Researcher: The target is a cAMP-binding protein from Rhodobacterales, possibly a single domain of it: MLITFSAGDFVYKAQDKPDGAFLIHTGVVEVLSNTGFLLGTLNKGEIFGEIGELLSERRSVSARAKTNCTLMHIEAITLEKKLDECDAALKGILRSLALRLQSADRNYEELWNELQIYKSIKPND

The starting minibinder is: MSKKERVEKQKRKVAKRIKKKLIEFAKLMPSEPADEVIENMDKMTPDEFVEATIKALKKFRPIAV

Folding the sequences together gives this model.
């Protein structure tokens, strides 16, 4: 099922209840942290939004259309069914990898925040 | 304390936090650029360390989506 977004529109925001995943058919999507830090961009053929489904958690990041986008929406019930059909060991591995990626992005954002603080240190006036 | 001394004290304090966080990040995302900064950071001034860290991090692309 294809849905369209205009540049600047949020596909979802951090803390939203997950409602499936998306595959980019056309356009560019920005991935933003809770604090609005740009974590990366996604292009045609990439899937996003799957982390919350894997971890049964609210969206950890925001996704915003950088350009006009056409996305294929992969429904939450379809993803849940396929995950339930996975071997338990494989599902556990996927969860572990998802958690590590989430931690890595959080650490990356925190580093940039501290670097910005350092660069802002100036003598008064 | 002079303005210069206050600035240098703040820089050292923030750089110390950055060093700790860079080590934690490198455990999750090992890389030659980050490891090289960590290996040499005790020989660097705070400014040198921060610039080296920025250069190393610009070679990364965030991967969690």
């Amino acid at each position: 099922m294809l849905i369209t977004f205009s540049a600047g529109d949020f596909v979802y925001k951090a803390q939203d209840k997950p409602d499936g995943a998306f595959l980019i058919h056309t356009g560019v999507v920005e991935v933003l942290s809770n604090t609005g830090f740009l974590l990366g961009t996604l292009n045609k053929g990439e899937i996003f939004g799957e982390i919350g489904e894997l971890l049964s958690e609210r969206r950890s990041v925001s996704a915003r259309a950088k350009t006009n986008c056409t996305l294929m929406h992969i429904e939450a019930i379809t993803l849940e069914k396929k995950l339930d059909e996975c071997d338990a060991a494989l599902k556990g591995i996927l969860r572990s990898l998802a958690l590590r990626l989430q931690s890595a992005d959080r650490n990356y954002e925190e580093l940039w925040n501290e670097l910005q603080i350092y660069k802002s240190i100036k003598p008064n006036d | 304390m002079s303005k210069k001394e206050r600035v240098e004290k703040q820089k050292r304090k923030v750089a110390k936090r950055i060093k700790k966080k860079l080590i934690e990040f490198a455990k999750l995302m090992p890389s030659e650029p980050a490891d090289e900064v960590i290996e040499n950071m005790d020989k660097m001034t705070p400014d040198e360390f921060v610039e080296a860290t920025i250069k190393a991090l610009k070679k990364f692309r965030p991967i969690a989506v």

Modeller: Every structure and binding outcome here is a computer prediction, not a measurement.

Researcher: The first design changes the binder's third helix and its final residue, with I54E and V65I. What happens?

Modeller: Predicted affinity stays about level. Glu54 gives up isoleucine's contact with target Leu115 but forms a salt bridge to target Lys119, while binder Glu51 loses its own. Ile65 adds contacts with target Tyr12, Leu42 and Val61. Gains and losses may cancel, and the starting design remains the reference.

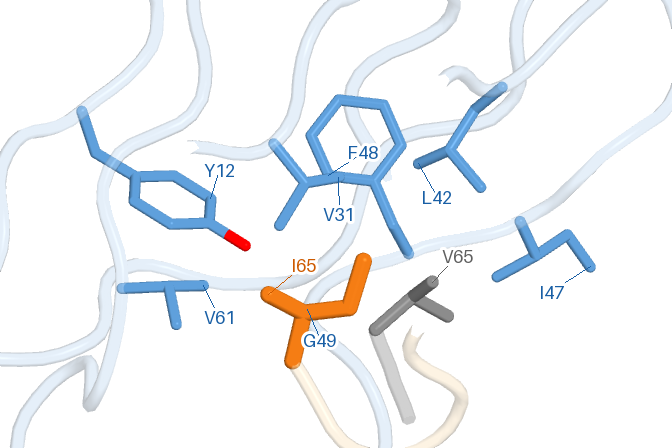
V65I near target Tyr12, Val31, Leu42, Phe48 and Val61, with the old side chain gray, the new one orange and target residues blue. Here and below, any dashes link polar atoms that lie close in one sampled model; the text follows the consensus of the predictions, so the two can differ.

Researcher: What about L28Q in the first helix with L57V in the third?

Modeller: There is no real shift in predicted affinity, so neither is kept. Gln28 hydrogen bonds to target Ser103 and Asn107, which leucine only rested against, and loses target Ala104. The smaller Val57 still reaches target Tyr108, Leu111 and Trp112.

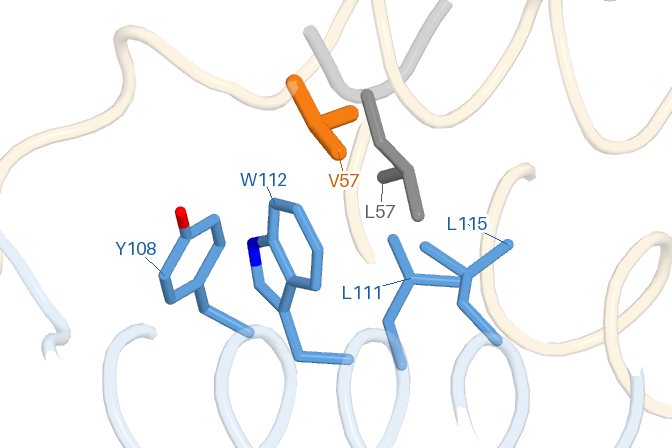
L57V beside target Tyr108, Leu111, Trp112 and Leu115.

Researcher: And I54F alone?

Modeller: Predicted affinity holds steady, and the reference stands. The binder's new ring keeps target Trp112 but trades Leu115 for Lys119, and binder Glu51 again loses its salt bridge. Extra bulk here seems to redistribute contacts without improving the fit.

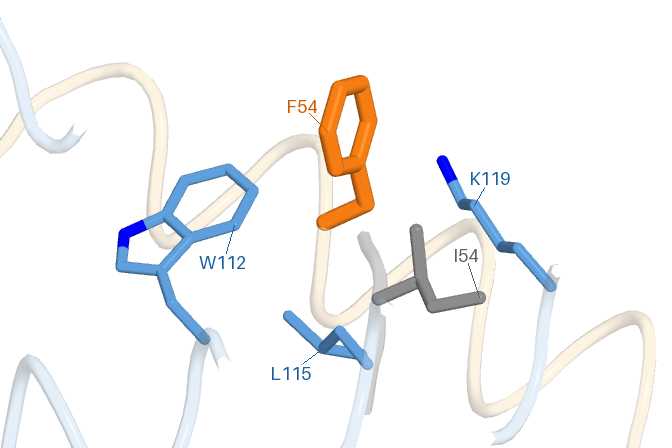
I54F with target Trp112, Leu115 and Lys119.

Researcher: Next come P46I, at the start of the third helix, and A64S in the tail.

Modeller: The pair leaves predicted affinity about where it was, and is dropped. Ile46 meets target Tyr118 as proline did. Ala64 lay against target Leu101 and made a backbone hydrogen bond to target Asp105, whereas Ser64 only grazes the surface. That suggests alanine's contacts contribute little.

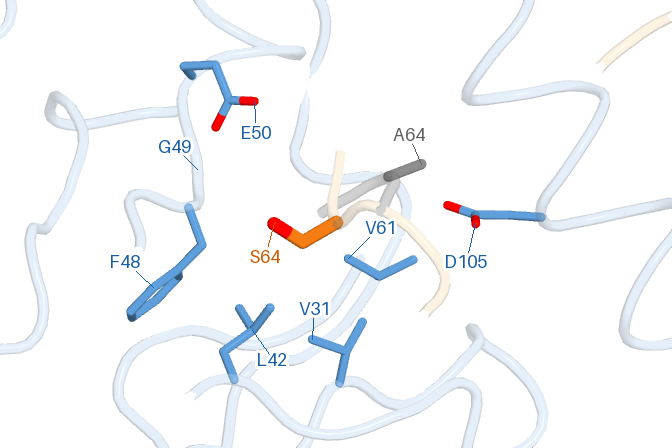
A64S near target Val31, Val61 and Asp105, with the old binder laid onto the new pose.

Researcher: How do Q10E, in the first helix, and V65L fare?

Modeller: Predicted affinity hardly moves, so both are set aside. Glu10 touches target Ile121 just as glutamine did, with no salt bridge for its new charge. At the binder's tip, Leu65 leaves target Val31 and Phe48 for Val61, swapping one hydrophobic resting place for another.

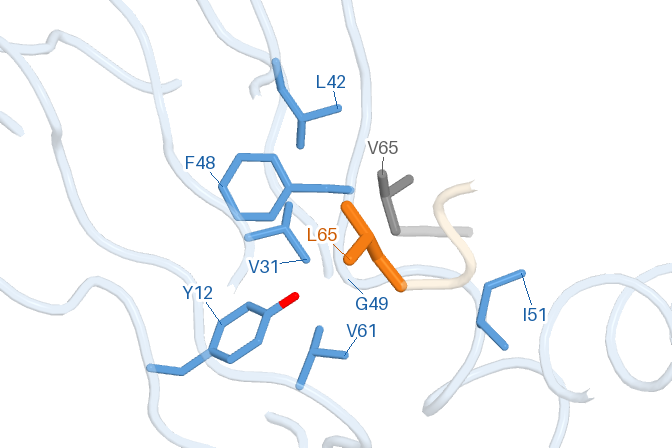
V65L among target Val31, Phe48 and Val61.

Researcher: What do K11L and F25K, both in the first helix, do?

Modeller: Predicted affinity falls, and neither carries forward. Leu11 keeps lysine's contacts with target Tyr118 and Ile121 and adds Lys122. Phe25 covered target Asn107, Tyr108 and Leu111, but Lys25 merely brushes target Ala104. Leaving that patch uncovered may be the cost, though binder Val7 and Val14 also lose contacts, and the changes cannot be separated.

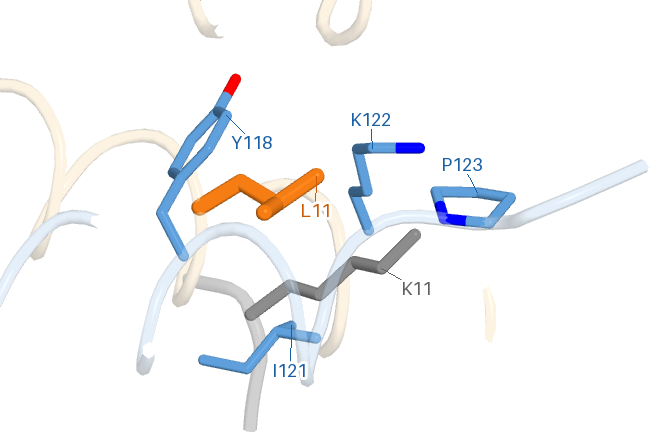
K11L beside target Tyr118, Ile121, Lys122 and Pro123.

Researcher: Suppose the third helix takes L57M and K58E.

Modeller: Predicted affinity is essentially unchanged, as is the reference. Flexible, hydrophobic Met57 touches the same target residues as leucine: Tyr108, Leu111 and Trp112. Glu58 lies against target Trp112 as lysine did, so that contact apparently tolerates either charge.

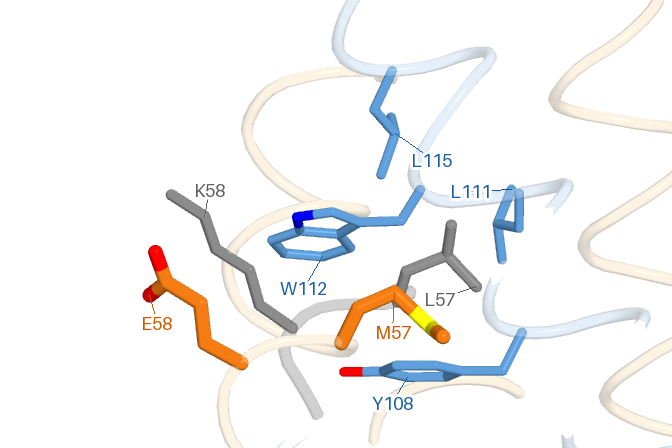
L57M and K58E facing target Tyr108, Leu111, Trp112 and Leu115.

Researcher: What does A64S do by itself?

Modeller: It makes little difference to predicted affinity and is not kept. Serine has no lasting contact with the target, so alanine's links to target Leu101 and Asp105 disappear. Without a partner change, this is clearer evidence that they are dispensable.

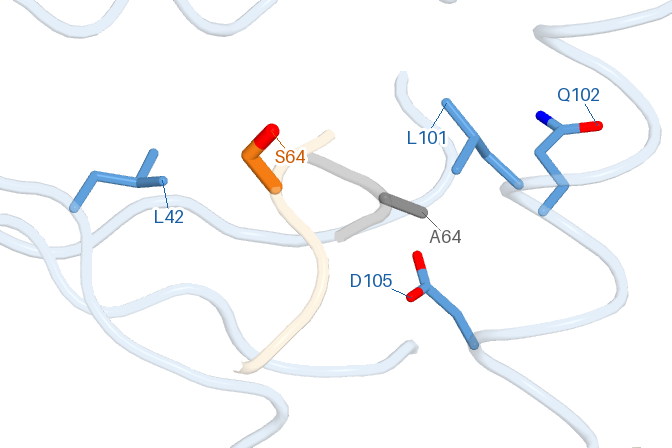
A64S with target Leu42, Leu101, Gln102 and Asp105.

Researcher: Then R17N in the first helix, together with P46F?

Modeller: Predicted affinity neither rises nor falls appreciably, so the reference stays. Arg17 formed a salt bridge with target Glu114, which the short, neutral Asn17 scarcely reaches. Phe46 takes over proline's contact with target Tyr118. Either the bridge is worth little or the ring offsets its loss.

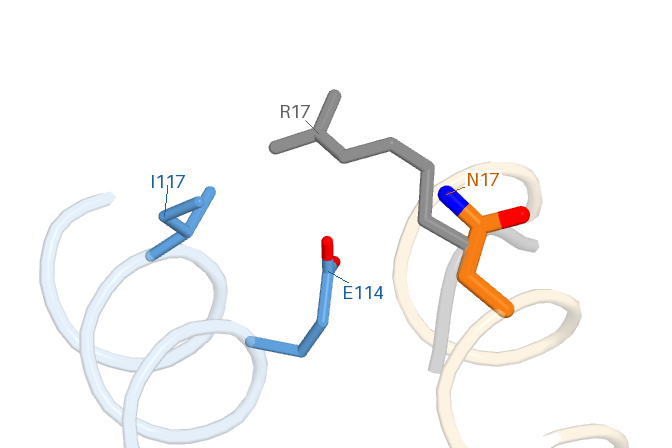
R17N near target Glu114 and Ile117.

Researcher: And L22R, also in the first helix?

Modeller: Again predicted affinity is about the same, and the change is left behind. Leucine sat against target Leu111, while arginine hardly meets it, and binder Lys21 and Phe25 lose it too. A charged group is a poor match for leucine, so the contacts don't explain the lack of a penalty.

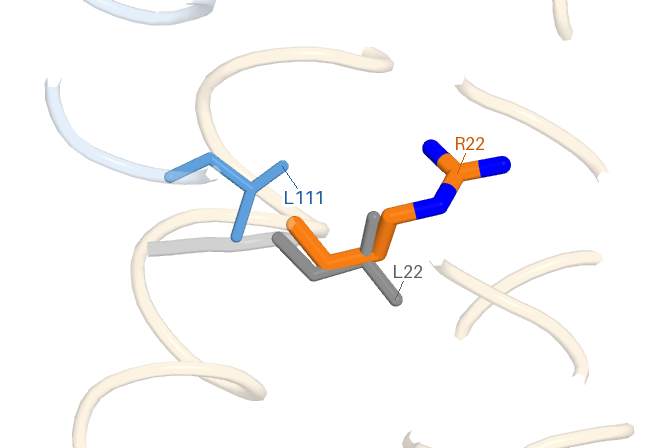
L22R next to target Leu111.

Researcher: What if the tail ends in larger residues, with A64R and V65W?

Modeller: Predicted affinity stays flat, and neither is adopted. Arg64 moves from target Leu101 and Asp105 to Leu42, while Trp65 leaves target Val31 and Phe48 for Leu101. Binder Pro62 and Ile63 lose contacts. The tail seems to rearrange around the bulk without finding a better fit.

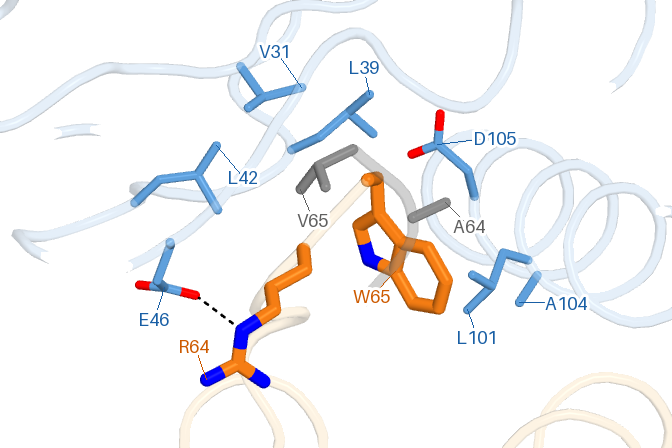
A64R and V65W near target Val31, Leu42, Leu101 and Asp105.

Researcher: How about K3E near the binder's N-terminus and I63Y in its tail?

Modeller: Predicted affinity rises, and this design becomes the reference. Lys3 only skimmed target Asn124 and Asp125, whereas Glu3 rests on target Pro123. Tyr63 retains isoleucine's contact with target Leu101 and its backbone hydrogen bond to target Asp105, and binder Arg61 gains target Leu42. These modest differences don't clearly explain the gain or show which change supplies it.

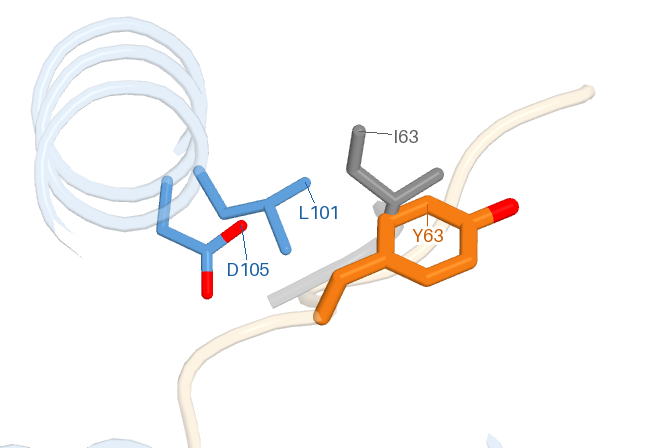
I63Y beside target Leu101 and Asp105.

Researcher: On that reference, what comes of F25Q and R61Q?

Modeller: Predicted affinity shows no clear change, so the pair is not kept. Gln25 stays against target Tyr108 and Leu111 and adds hydrogen bonds to target Asn107 and the backbone of Ala104 and Tyr108. Gln61 exchanges arginine's Leu42 contact and Glu46 salt bridge on the target for a hydrogen bond to the Thr41 backbone. Contacts lost by binder Pro62 and Ala64 may offset the new bonds.

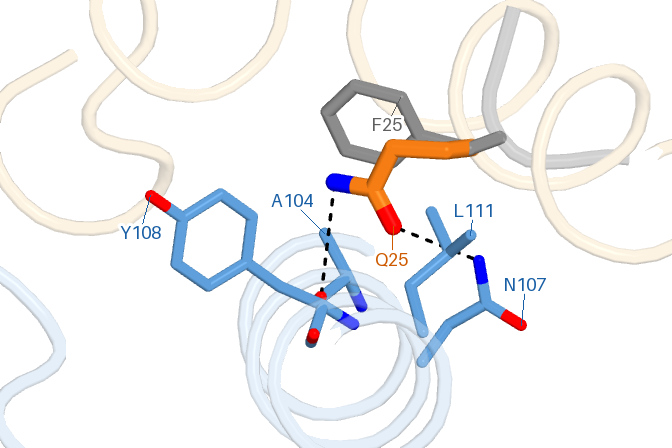
F25Q with target Ala104, Asn107, Tyr108 and Leu111.

Researcher: Next is M29K, just after the first helix, with the reversion Y63I.

Modeller: Here predicted affinity decreases, so Met29 and Tyr63 stay. Lys29 still touches target Ala104, and Ile63 keeps the same links to target Leu101 and Asp105. Binder Pro62, Ala64 and Val65 all lose contacts, though. Tyrosine may help seat the tail, but a charge beside the nonpolar alanine could also be responsible.

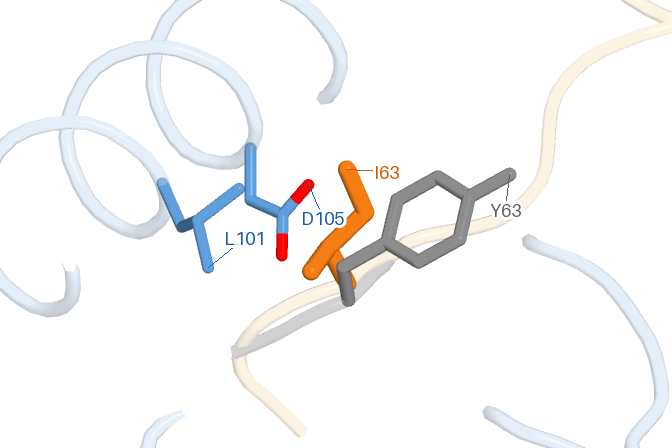
Y63I beside target Leu101 and Asp105.

Researcher: What does L57F do alone?

Modeller: It increases predicted affinity and is carried into the reference. Phe57 keeps leucine's contacts with target Tyr108, Leu111 and Trp112, plus the backbone hydrogen bond to Tyr108, and extends to target Phe37 and Leu115. A broad ring probably fills this aromatic and aliphatic patch more completely. Valine and methionine, each in a paired design, reached neither extra residue.

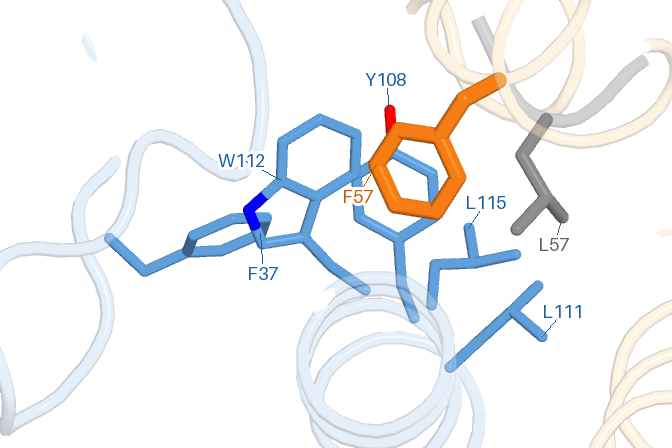
L57F among target Phe37, Tyr108, Leu111, Trp112 and Leu115.

Researcher: With Phe57 in place, how do F25Q and R61Q fare?

Modeller: This time predicted affinity increases, and both join the reference. Phe25 lay against target Ala104, Asn107 and Tyr108, and Gln25 hydrogen bonds to them, through the backbone for Ala104 and Tyr108. Arg61, by now salt-bridged to target Asp105, gives way to a glutamine that keeps target Tyr108 and adds Leu39 and Gly40.

Background evidently matters. With Phe57 present, Phe25 had already lost target Leu111, so replacing it may cost less. The credit still belongs to the pair.

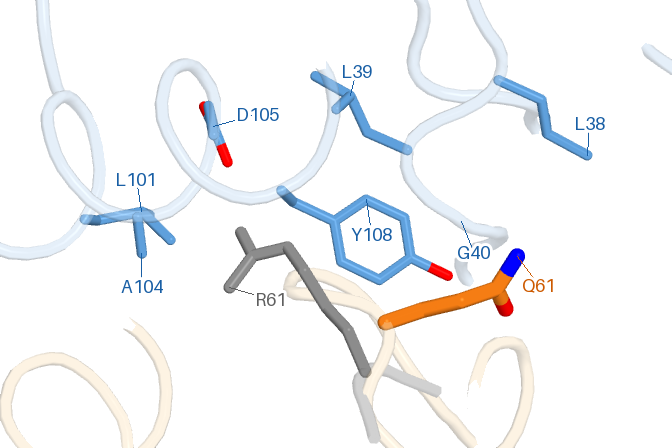
R61Q near target Leu39, Gly40, Asp105 and Tyr108.

Researcher: What follows from Y63V?

Modeller: A fall in predicted affinity, so tyrosine stays. In the current reference, binder Tyr63 touches target Val31, Leu39, Gly40, Leu42, Leu101 and Asp105. Its backbone pairs with that of target Leu39 and Thr41, and it hydrogen bonds to Asp105. Valine makes only glancing contact and loses those bonds. It is probably too short to span the space between the target's strand and helix.

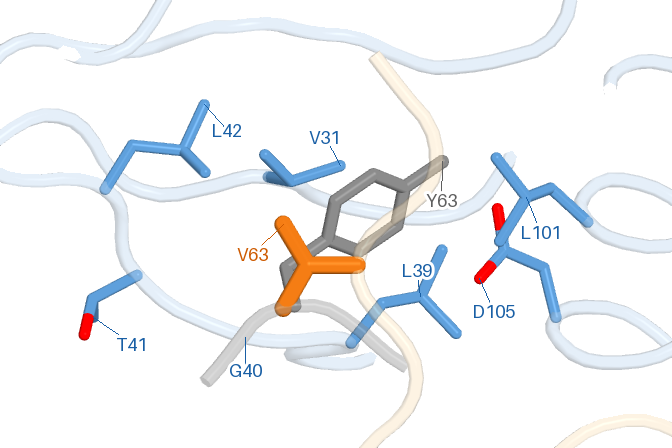
Y63V among target Val31, Leu39, Gly40, Thr41, Leu42, Leu101 and Asp105.

Researcher: And Q25M?

Modeller: Predicted affinity decreases, and the reference keeps Gln25. Methionine lies against target Asn107, Tyr108 and Leu111 but lacks the amide that supplied glutamine's hydrogen bonds. Binder Lys21 also loses its backbone bond to target Asn107. Since the side chains are similar in size, the polar interactions probably matter in this background.

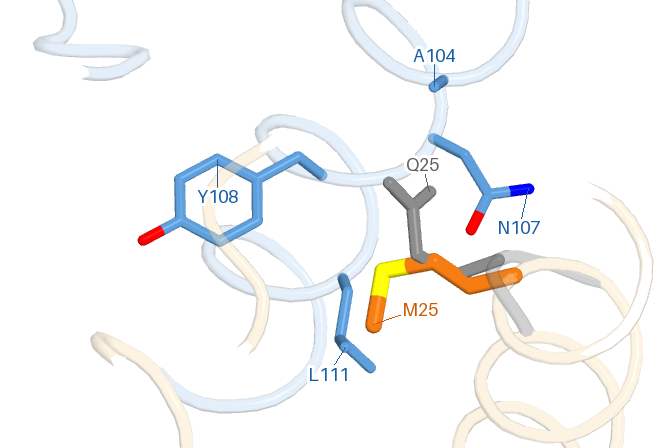
Q25M with target Ala104, Asn107, Tyr108 and Leu111.

Researcher: What about E3K with Y63F?

Modeller: Predicted affinity falls with this pair, so neither is retained. Glu3 touched target Pro123 and Asn124 and hydrogen bonded to the Asn124 backbone, while lysine finds no stable partner. Phe63 preserves tyrosine's packing but loses the hydrogen bond to target Asp105 and the backbone pairing with target Leu39 and Thr41. The missing hydroxyl may matter, but so may the loosened N-terminus.

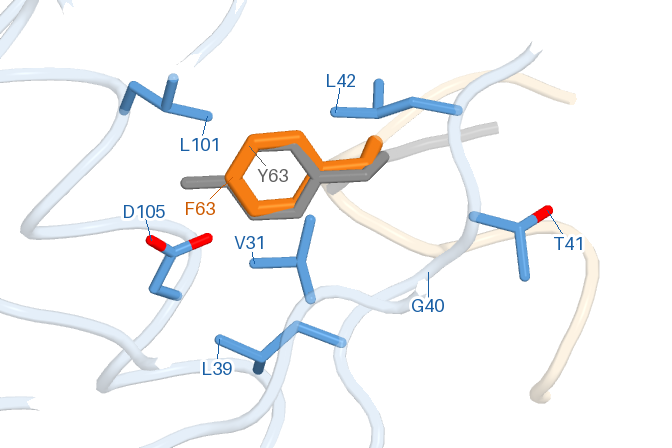
Y63F among target Val31, Leu39, Gly40, Thr41, Leu42, Leu101 and Asp105.

Researcher: Which design is best overall?

Modeller: The one carrying K3E, F25Q, L57F, R61Q and I63Y. Its predicted affinity is far above the start's, and its interface is modelled with confidence. Its sequence is: MSEKERVEKQKRKVAKRIKKKLIEQAKLMPSEPADEVIENMDKMTPDEFVEATIKAFKKFQPYAV

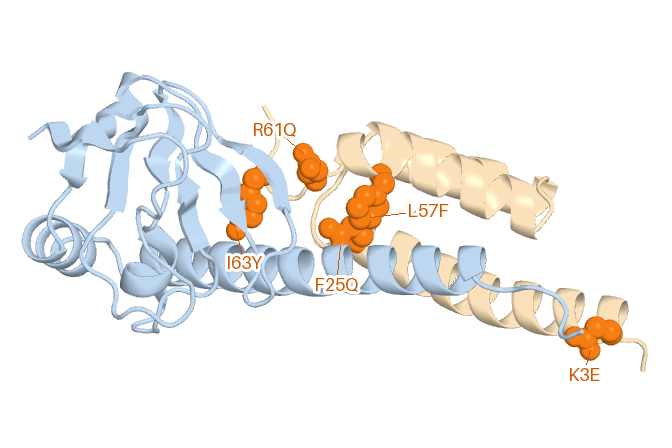
The whole final complex, with the target pale blue, the binder pale orange and side chains that differ from the start as orange spheres.

Researcher: So what does this target want from a binder?

Modeller: The predictions favor a binder whose first and third helices lie along the target's C-terminal helix, with a tail reaching the neighboring strand. Binder position 57 does best with phenylalanine, spanning target Phe37, Tyr108, Leu111, Trp112 and Leu115. Position 63 favors tyrosine, whose ring lies between target Leu39, Leu42 and Leu101 and whose hydroxyl can bond to target Asp105. With those in place, position 25 favors glutamine's amide near target Ala104, Asn107 and Tyr108.

Binder Glu3 and Gln61 belong to the favored combination, though neither was changed alone. Binder Val14, Ile18, Val50 and Ile54 provide hydrophobic cover around target Leu115 and Tyr118, and binder Arg17 and Lys21 pair with target Glu114 and Glu110.

The predictions argue against a small side chain at binder position 63 or methionine in place of Gln25. More tentatively, since each came with another change, they disfavor lysine at 3, 25 or 29 and phenylalanine at 63. The substitutions tried at binder positions 46, 54, 64 and 65 offer no predicted gain.